# A Helical Minibinder for a DUF1450 Protein

The target is a DUF1450 domain-containing protein from Staphylococcaceae. Its binding site is a set of β-strands bordered by loops and a stretch of helix, with both nonpolar and acidic side chains.

Target sequence: MYTIVEFCNANMQKGTHDVYAQLDGNPGIDVVDYECTNNCGLCSKSYFVLVDGEIVAAKNSEQLLEKTYKRIDKNNQALDE

Starting sequence of the 92-residue binder: SRRRALEAMSRMIRLMKSNPELFREFEREVIEAASSHEALIDVTRKHFKRFLKSMSSQELRREMRLALKLVVNQMRKDLDFAREFVREVARN

Computed backbone of the complex, before any changes:
């Protein structure tokens, strides 16, 4: 399956580089980073990514990675084929 | 479905042509990769990230993400679809 995960550079500087690196190592996942994702309020309060355009947020990078994989699995199960 | 993927392909190509310089580079690499199914998918994923980063509209990015997800998933399982993709990218 193919999934796109998007990072905000400002949020990534707070501590999601390890999440980026682990997802980037997965051949079914493309990671993209932007200077701004228009989620600046969330950026100051939590760690977050966009999985296929949907926000996934957590209090730390380990929990974020776990939630991100769960969302990826959910999205893959929702595909028709 | 195949039909939804064909519609997504047309939409994706339309969006890509709004940046003709990036599209020309994409077209060249797609043609070079046309004989290898795996290379075609890799080229498409590589250039899609470039197109996404060039877009400022969240609505256009959403459209592009949805289209690409359908197209890549269909290309992996449908060789005739992948051949049609190459044909449409190379169309004048």
């Amino acid at each position: 399956m193919y999934t796109i995960v998007e990072f905000c550079n400002a949020n990534m500087q707070k501590g999601t580089h390890d999440v980026y690196a682990q997802l980037d190592g997965n051949p079914g996942i493309d990671v993209v980073d932007y200077e701004c994702t228009n989620n600046c309020g969330l950026c100051s309060k939590s760690y977050f990514v966009l999985v296929d355009g949907e926000i996934v947020a957590a209090k730390n990078s380990e929990q974020l990675l776990e939630k991100t994989y769960k969302r990826i699995d959910k999205n893959n199960q929702a595909l028709d084929e | 479905s195949r039909r939804r993927a064909l519609e997504a392909m047309s939409r994706m190509i339309r969006l890509m042509k709004s940046n003709p310089e990036l599209f020309r580079e994409f077209e060249r690499e797609v043609i070079e990769a046309a004989s290898s199914h795996e290379a075609l998918i890799d080229v498409t994923r590589k250039h899609f990230k470039r197109f996404l980063k060039s877009m400022s509209s969240q609505e256009l990015r959403r459209e592009m993400r949805l289209a690409l997800k359908l197209v890549v998933n269909q290309m992996r399982k449908d060789l005739d679809f992948a051949r049609e993709f190459v044909r449409e990218v190379a169309r004048n």

The binder's helix 3 lies along target Asp30, Val32 and Asp33, while helix 4 crosses target Tyr2, Ile4, Glu6 and Asp52. All structures and rankings here come from prediction, with no affinity measured. Each step makes substitutions in the template, the best binder so far, and is judged against it.

## Step 1: K69R and Q74L

In helix 4, binder Lys69 forms a salt bridge with target Asp52 and a hydrogen bond to the target's Tyr2 backbone; binder Gln74 has no lasting contact. The pair of substitutions is predicted to be harmless, but brings no gain and is not kept. The arginine still rests against Asp52 without either polar bond, and the leucine stays off the target. Retaining a positive charge may be enough here.

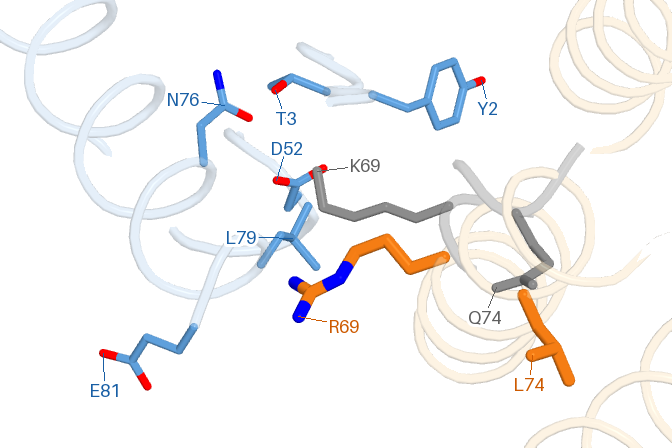
K69R and Q74L near target Tyr2, Asp52 and Leu79, with old side chains in gray, new ones in orange and target residues in blue. Only one of the repeated predictions is pictured each time, with dashes for its possible hydrogen bonds; the discussion ignores those that don't recur across predictions.

## Step 2: N73M and R76M

Farther along helix 4, binder Asn73 and Arg76 hydrogen-bond to the backbone of target Tyr2 and Met1, respectively. With methionine at both positions, the design ranks better and becomes the template. Met73 meets target Leu79, Met76 lies against Tyr2, and binder Arg65 now reaches target Asp52. Nonpolar packing may be worth more than the lost hydrogen bonds, though neither substitution can be credited alone.

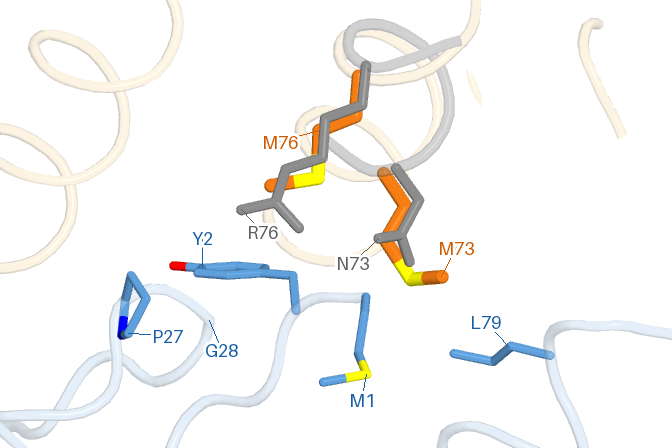
N73M and R76M beside target Met1, Tyr2 and Leu79.

## Step 3: R45I

Binder Arg45, in helix 3, lies against target Tyr2, pairs with target Asp30 and hydrogen-bonds to the target's Pro27 backbone. Predicted binding is far weaker with isoleucine, so arginine stays. The variant cannot be placed reliably on the target. A short hydrocarbon branch can supply neither polar interaction, which probably explains the loss.

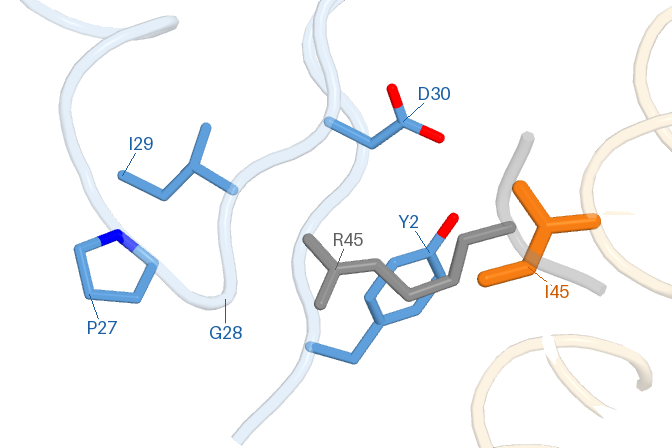
R45I near target Tyr2, Pro27 and Asp30.

## Step 4: F48W and R65H

Binder Phe48, in helix 3, has no consistent contact in this template, while Arg65, in helix 4, spans target Ile4, Asp52 and Gly53 and forms a salt bridge with Glu6. The variant underperforms in silico and is dropped. Trp48 reaches target Tyr2, which binder Met76 leaves, and His65 trades the salt bridge for a hydrogen bond to the Gly53 backbone. Either ring may fit poorly.

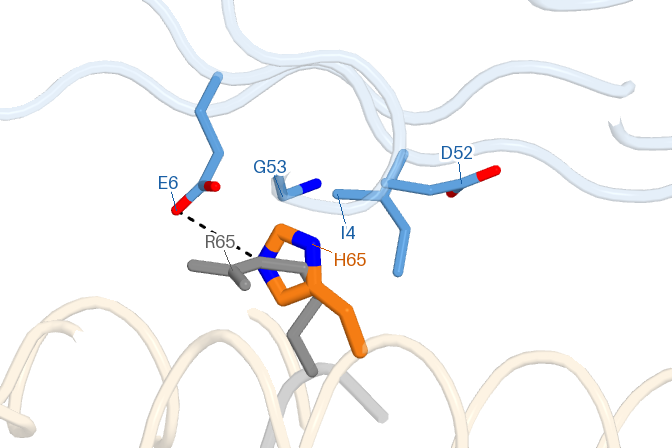
R65H among target Ile4, Glu6, Asp52 and Gly53.

## Step 5: R61Q and M73F

In helix 4, binder Arg61 rests on target Tyr34 and hydrogen-bonds to the target's Cys36 backbone; binder Met73 touches target Leu79. Together the substitutions are predicted to diminish binding, and the template stands. Phe73 adds contact with target Met1, but Gln61 only grazes Tyr34 and binder Met76 leaves target Tyr2. The losses appear to outweigh the added packing.

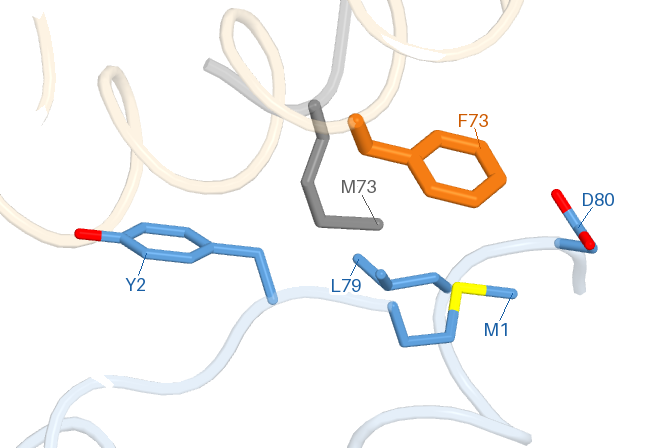
M73F near target Met1, Tyr2 and Leu79.

## Step 6: R45K and L52Y

Binder Arg45 engages target Tyr2, Pro27 and Asp30, and binder Leu52, also in helix 3, covers target Val32 and Tyr34. This combination ranks far worse and is discarded. No dependable model of the complex emerges. Lysine keeps the charge but lacks arginine's flat, hydrogen-bonding guanidinium group; alternatively, tyrosine may crowd the strand.

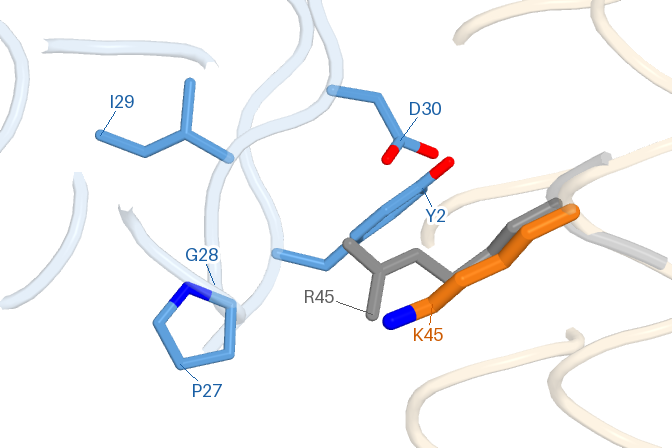
R45K beside target Tyr2, Pro27 and Asp30.

## Step 7: R45N and K53L

Binder Arg45, the partner of target Asp30, changes along with Lys53 of helix 3, which touches target Val32 and pairs with target Asp33. The substitutions are predicted to be very harmful and are not adopted. The binding geometry becomes uncertain, plausibly because helix 3 gives up positive charges facing an acidic strand.

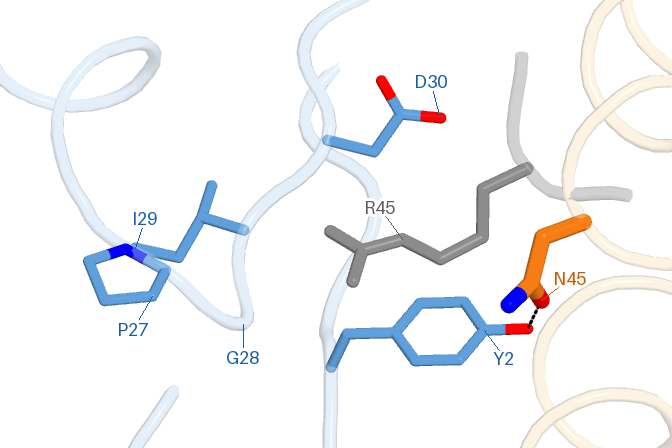
R45N with target Tyr2, Pro27 and Asp30.

## Step 8: R65V

Binder Arg65 stretches over target Ile4, Asp52 and Gly53 and pairs with target Glu6. Valine is predicted to boost binding and enters the template. It sits against Ile4 and Asp52, while binder Arg62 gains a hydrogen bond to the Gly53 backbone and binder Lys69 another to target Asn76. Binder Met76 loses target Tyr2. The Glu6 salt bridge seems dispensable, and a compact nonpolar group may let helix 4 settle more favorably.

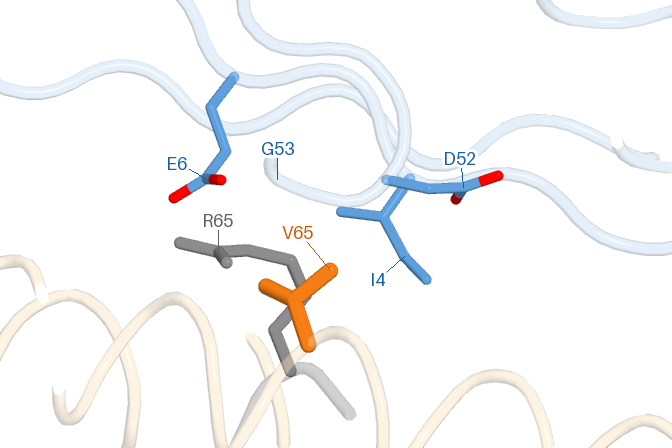
R65V among target Ile4, Glu6, Asp52 and Gly53.

## Step 9: K53H and K69Y

Binder Lys53 pairs with target Asp33, and binder Lys69 bonds to target Asp52, Asn76 and the Tyr2 backbone. Predicted binding falls sharply, so both lysines remain. His53 scarcely reaches Asp33, and Tyr69 leans on target Asp52 and Leu79 without the polar bonds. Losing charge complementarity on both helices is a likely cause.

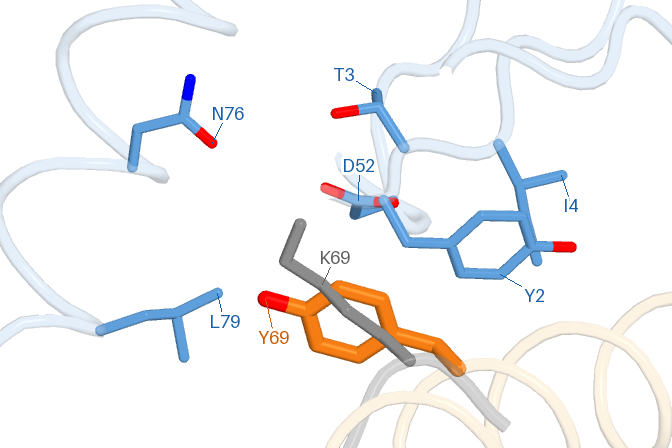
K69Y near target Tyr2, Asp52, Asn76 and Leu79.

## Step 10: R62N and K69I

In helix 4, binder Arg62 hydrogen-bonds to the target's Gly53 backbone, and binder Lys69 holds its network around target Asp52. The variant underperforms by a wide margin in silico and is set aside. Asn62 only brushes the target, while Ile69 contacts target Tyr2, Ile4 and Asp52. Nonpolar contact apparently cannot make up for the polar bonds lost at these positions.

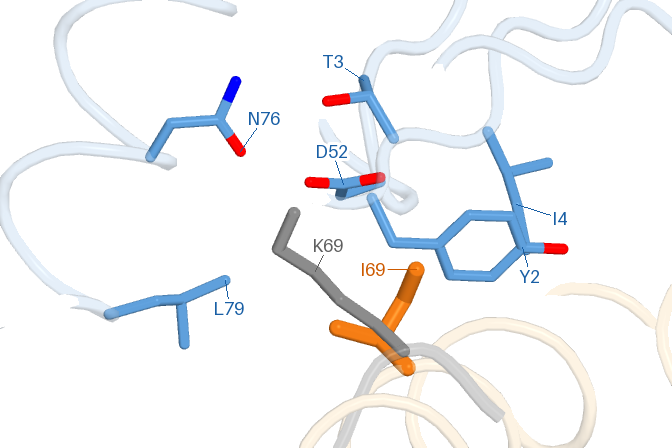
K69I beside target Tyr2, Ile4 and Asp52.

## Step 11: R45M and K69Y

Binder Arg45 and Lys69 form salt bridges with target Asp30 and Asp52, respectively. Replacing both is predicted to diminish binding greatly, leaving the template unchanged. The modelled complex is too uncertain to reveal new contacts, but neither replacement can balance an aspartate's charge.

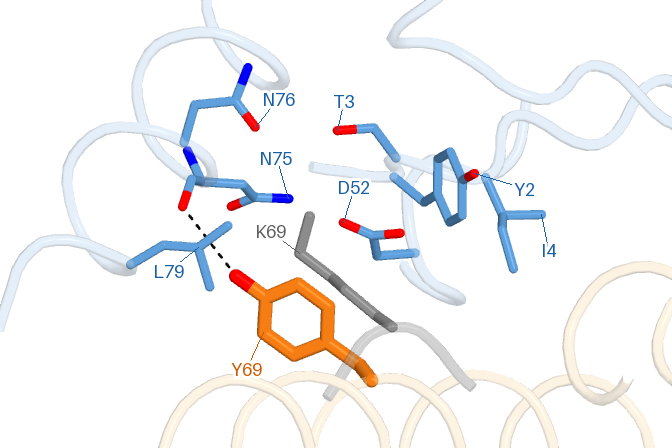
K69Y with target Tyr2, Asp52, Asn75 and Asn76.

## Step 12: L68R

Binder Leu68, in helix 4, lies over target Tyr2 and Ile4. Arginine ranks worse and is not kept. It does form a salt bridge with target Asp30 and a hydrogen bond to the Tyr2 backbone, but binder Arg45 loses its packing against Asp30 and binder Lys69 its bond to Tyr2. The newcomer seems to compete for partners already engaged.

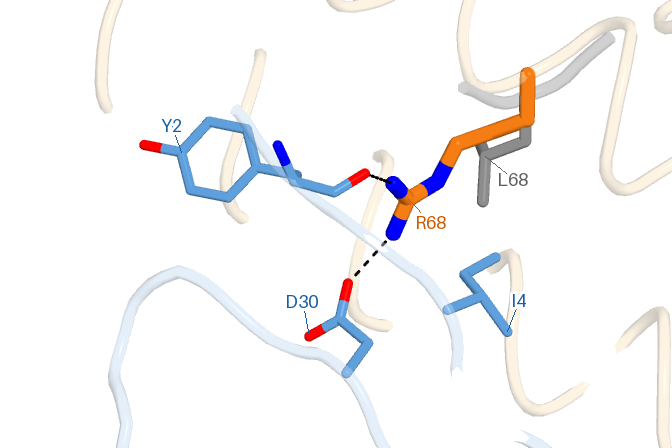
L68R near target Tyr2, Ile4 and Asp30.

## Step 13: K49R and K69M

Binder Lys49, in helix 3, touches target Val32 and pairs with Asp30; binder Lys69 pairs with target Asp52. Predicted binding is much weaker, and the template stands. Arg49 preserves its position's contacts, whereas Met69 merely touches Asp52, and binder Leu68 comes away from target Tyr2 and Ile4. The contacts point to K69M as the likelier cause.

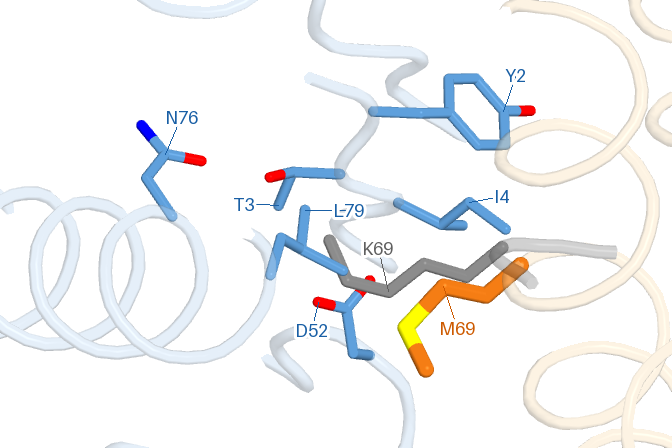
K69M among target Tyr2, Asp52 and Asn76.

## Step 14: L52A and R62K

Binder Leu52 touches target Tyr34, and binder Arg62 bonds to the target's Gly53 backbone. The variant ranks about level with the template, which is retained. Ala52 still meets Tyr34, and Lys62 stays against Gly53 without the hydrogen bond. Neither that bond nor leucine's bulk appears essential here.

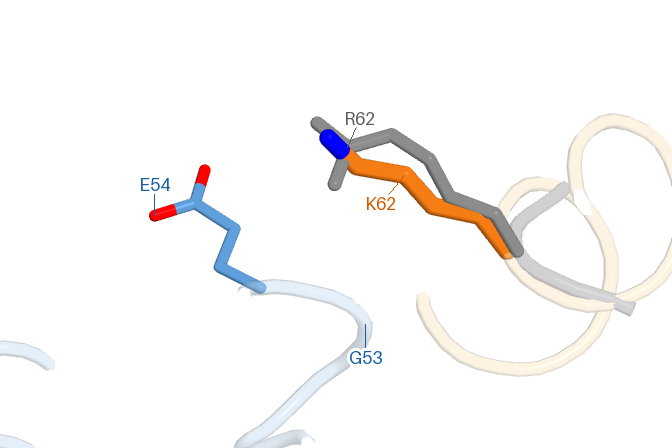
R62K beside target Gly53 and Glu54.

## Step 15: E27K and V65S

Binder Glu27, in helix 2, makes no persistent contact, while binder Val65 sits on target Ile4 and Asp52. The pair is predicted to be harmful and is dropped. Lys27 stays off the target, Ser65 makes only glancing contact, and packing loosens at binder Leu52 and Leu68. Serine may be too small and polar, although the charge reversal could also contribute.

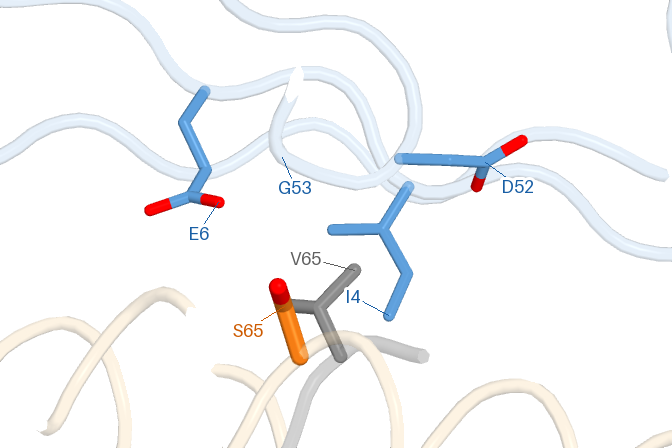
V65S near target Ile4, Glu6 and Asp52.

## Step 16: R45I and F48E

Binder Arg45 bonds to target Pro27 and Asp30, and binder Phe48 now rests on target Ile4. The design ranks worse and is not carried forward. Ile45 retains only target Tyr2; Glu48 hydrogen-bonds to that tyrosine but brings negative charge near Asp30, and binder Lys53 loses its salt bridge. Charge mismatch is a plausible cause. The contacts do not clearly explain why the penalty is milder than for R45I alone on an earlier template.

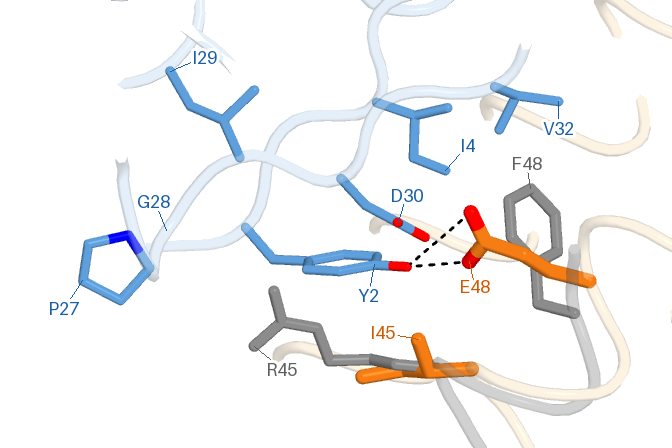
R45I and F48E with target Tyr2, Ile4, Pro27 and Asp30.

## Step 17: R45Y and L52I

Binder Arg45 contacts target Tyr2, Pro27 and Asp30, while binder Leu52 meets target Tyr34. In silico, the variant underperforms severely and is discarded. It has no trustworthy bound arrangement. The resemblance to other Arg45 variants suggests that losing arginine is the main problem.

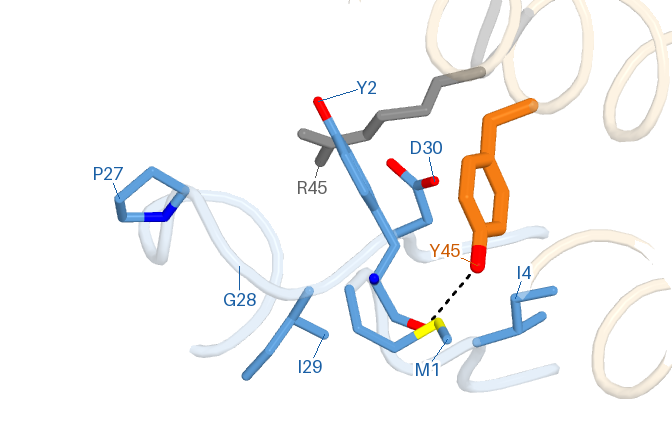
R45Y near target Tyr2, Pro27 and Asp30.

## Step 18: F48I and L68A

Binder Phe48 and Leu68 both contact target Ile4, and Leu68 also touches target Tyr2. These substitutions are predicted to be helpful, and both join the template. The new side chains only skim Tyr2 and Ile4, but binder Lys53 and Arg61 gain hydrogen bonds to the backbone of target Asp33 and Cys36, and binder Gln58 meets target Thr37. Less central bulk may let the surrounding residues seat better.

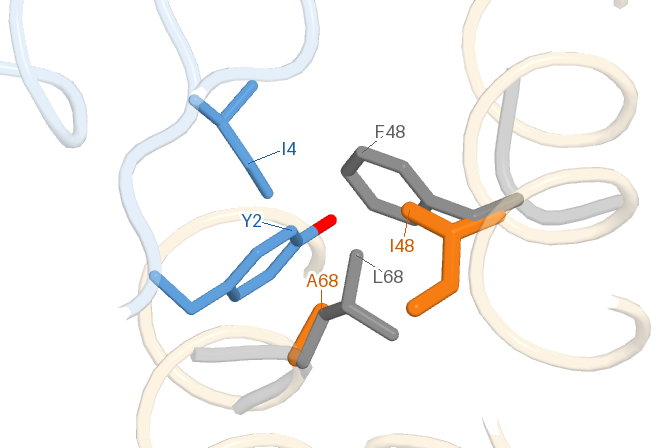
F48I and L68A facing target Tyr2 and Ile4.

## Step 19: L52I and M73N

Binder Leu52 covers target Val32 and Tyr34, and binder Met73 touches target Leu79. The variant outperforms the template in silico and replaces it. Ile52 extends its packing to target Ile4, while the restored Asn73 keeps Leu79 and hydrogen-bonds to the target's Tyr2 backbone. Binder Gln58 and Lys69 gain hydrogen bonds to target Asn38 and Thr3, though some other contacts lapse, including that of binder Arg61 with target Cys36. Broader packing, added hydrogen bonding or both may account for the gain.

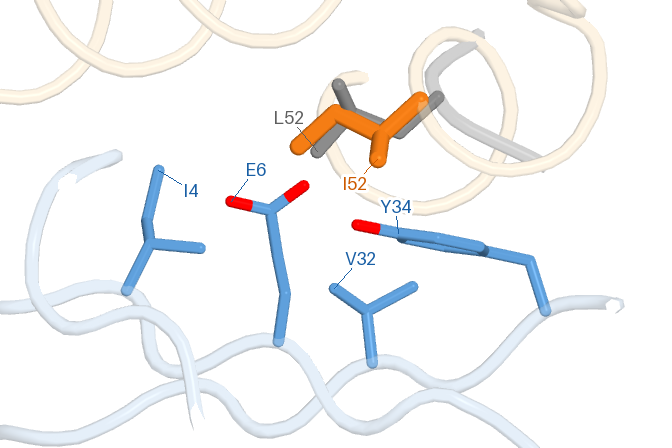
L52I beside target Ile4, Val32 and Tyr34.

## What the target asks of a binder

The design from step 19 is the best overall, ranking far better than the start with a confidently predicted interface. It carries F48I, L52I, R65V, L68A and R76M.

Final sequence: SRRRALEAMSRMIRLMKSNPELFREFEREVIEAASSHEALIDVTRKHIKRFIKSMSSQELRREMVLAAKLVVNQMMKDLDFAREFVREVARN

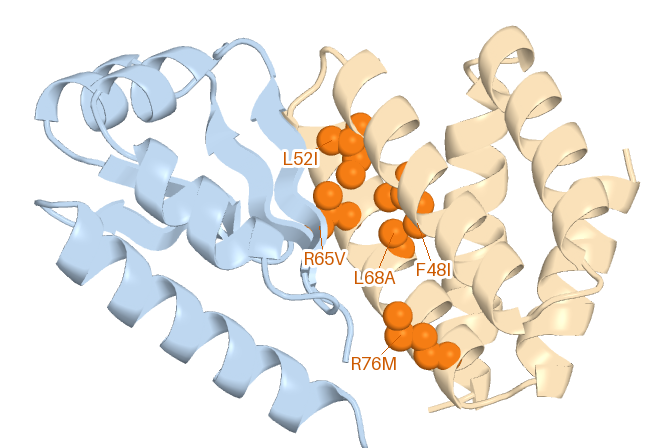
The final complex, with the target in pale blue, the binder in pale orange and side chains that differ from the start as orange spheres.

The predictions favor positive side chains opposite the target's aspartates. The clearest case is binder Arg45, which engages target Tyr2, Pro27 and Asp30; every variant lacking it ranks lower. Binder position 69 favors lysine, or tolerates arginine, beside target Asp52, although its uncharged replacements all come with a second substitution. Binder Lys49 and Lys53 complete the pairing with target Asp30 and Asp33.

Between these charges, the predictions favor modest nonpolar side chains: binder Val65 over target Ile4, Ile52 across target Ile4, Val32 and Tyr34, and the trimmed pair Ile48 and Ala68. At the edges, binder Gln58 and Arg61 hydrogen-bond to target Asn38 and Thr37, while binder Val72, Asn73 and Met76 gather around target Tyr2.

The rankings argue against removing the positive charge at binder positions 45 and 69, placing an acid near target Asp30, or using a bulky or polar residue at binder position 65. They also caution against a new salt bridge that competes for an existing residue's partner.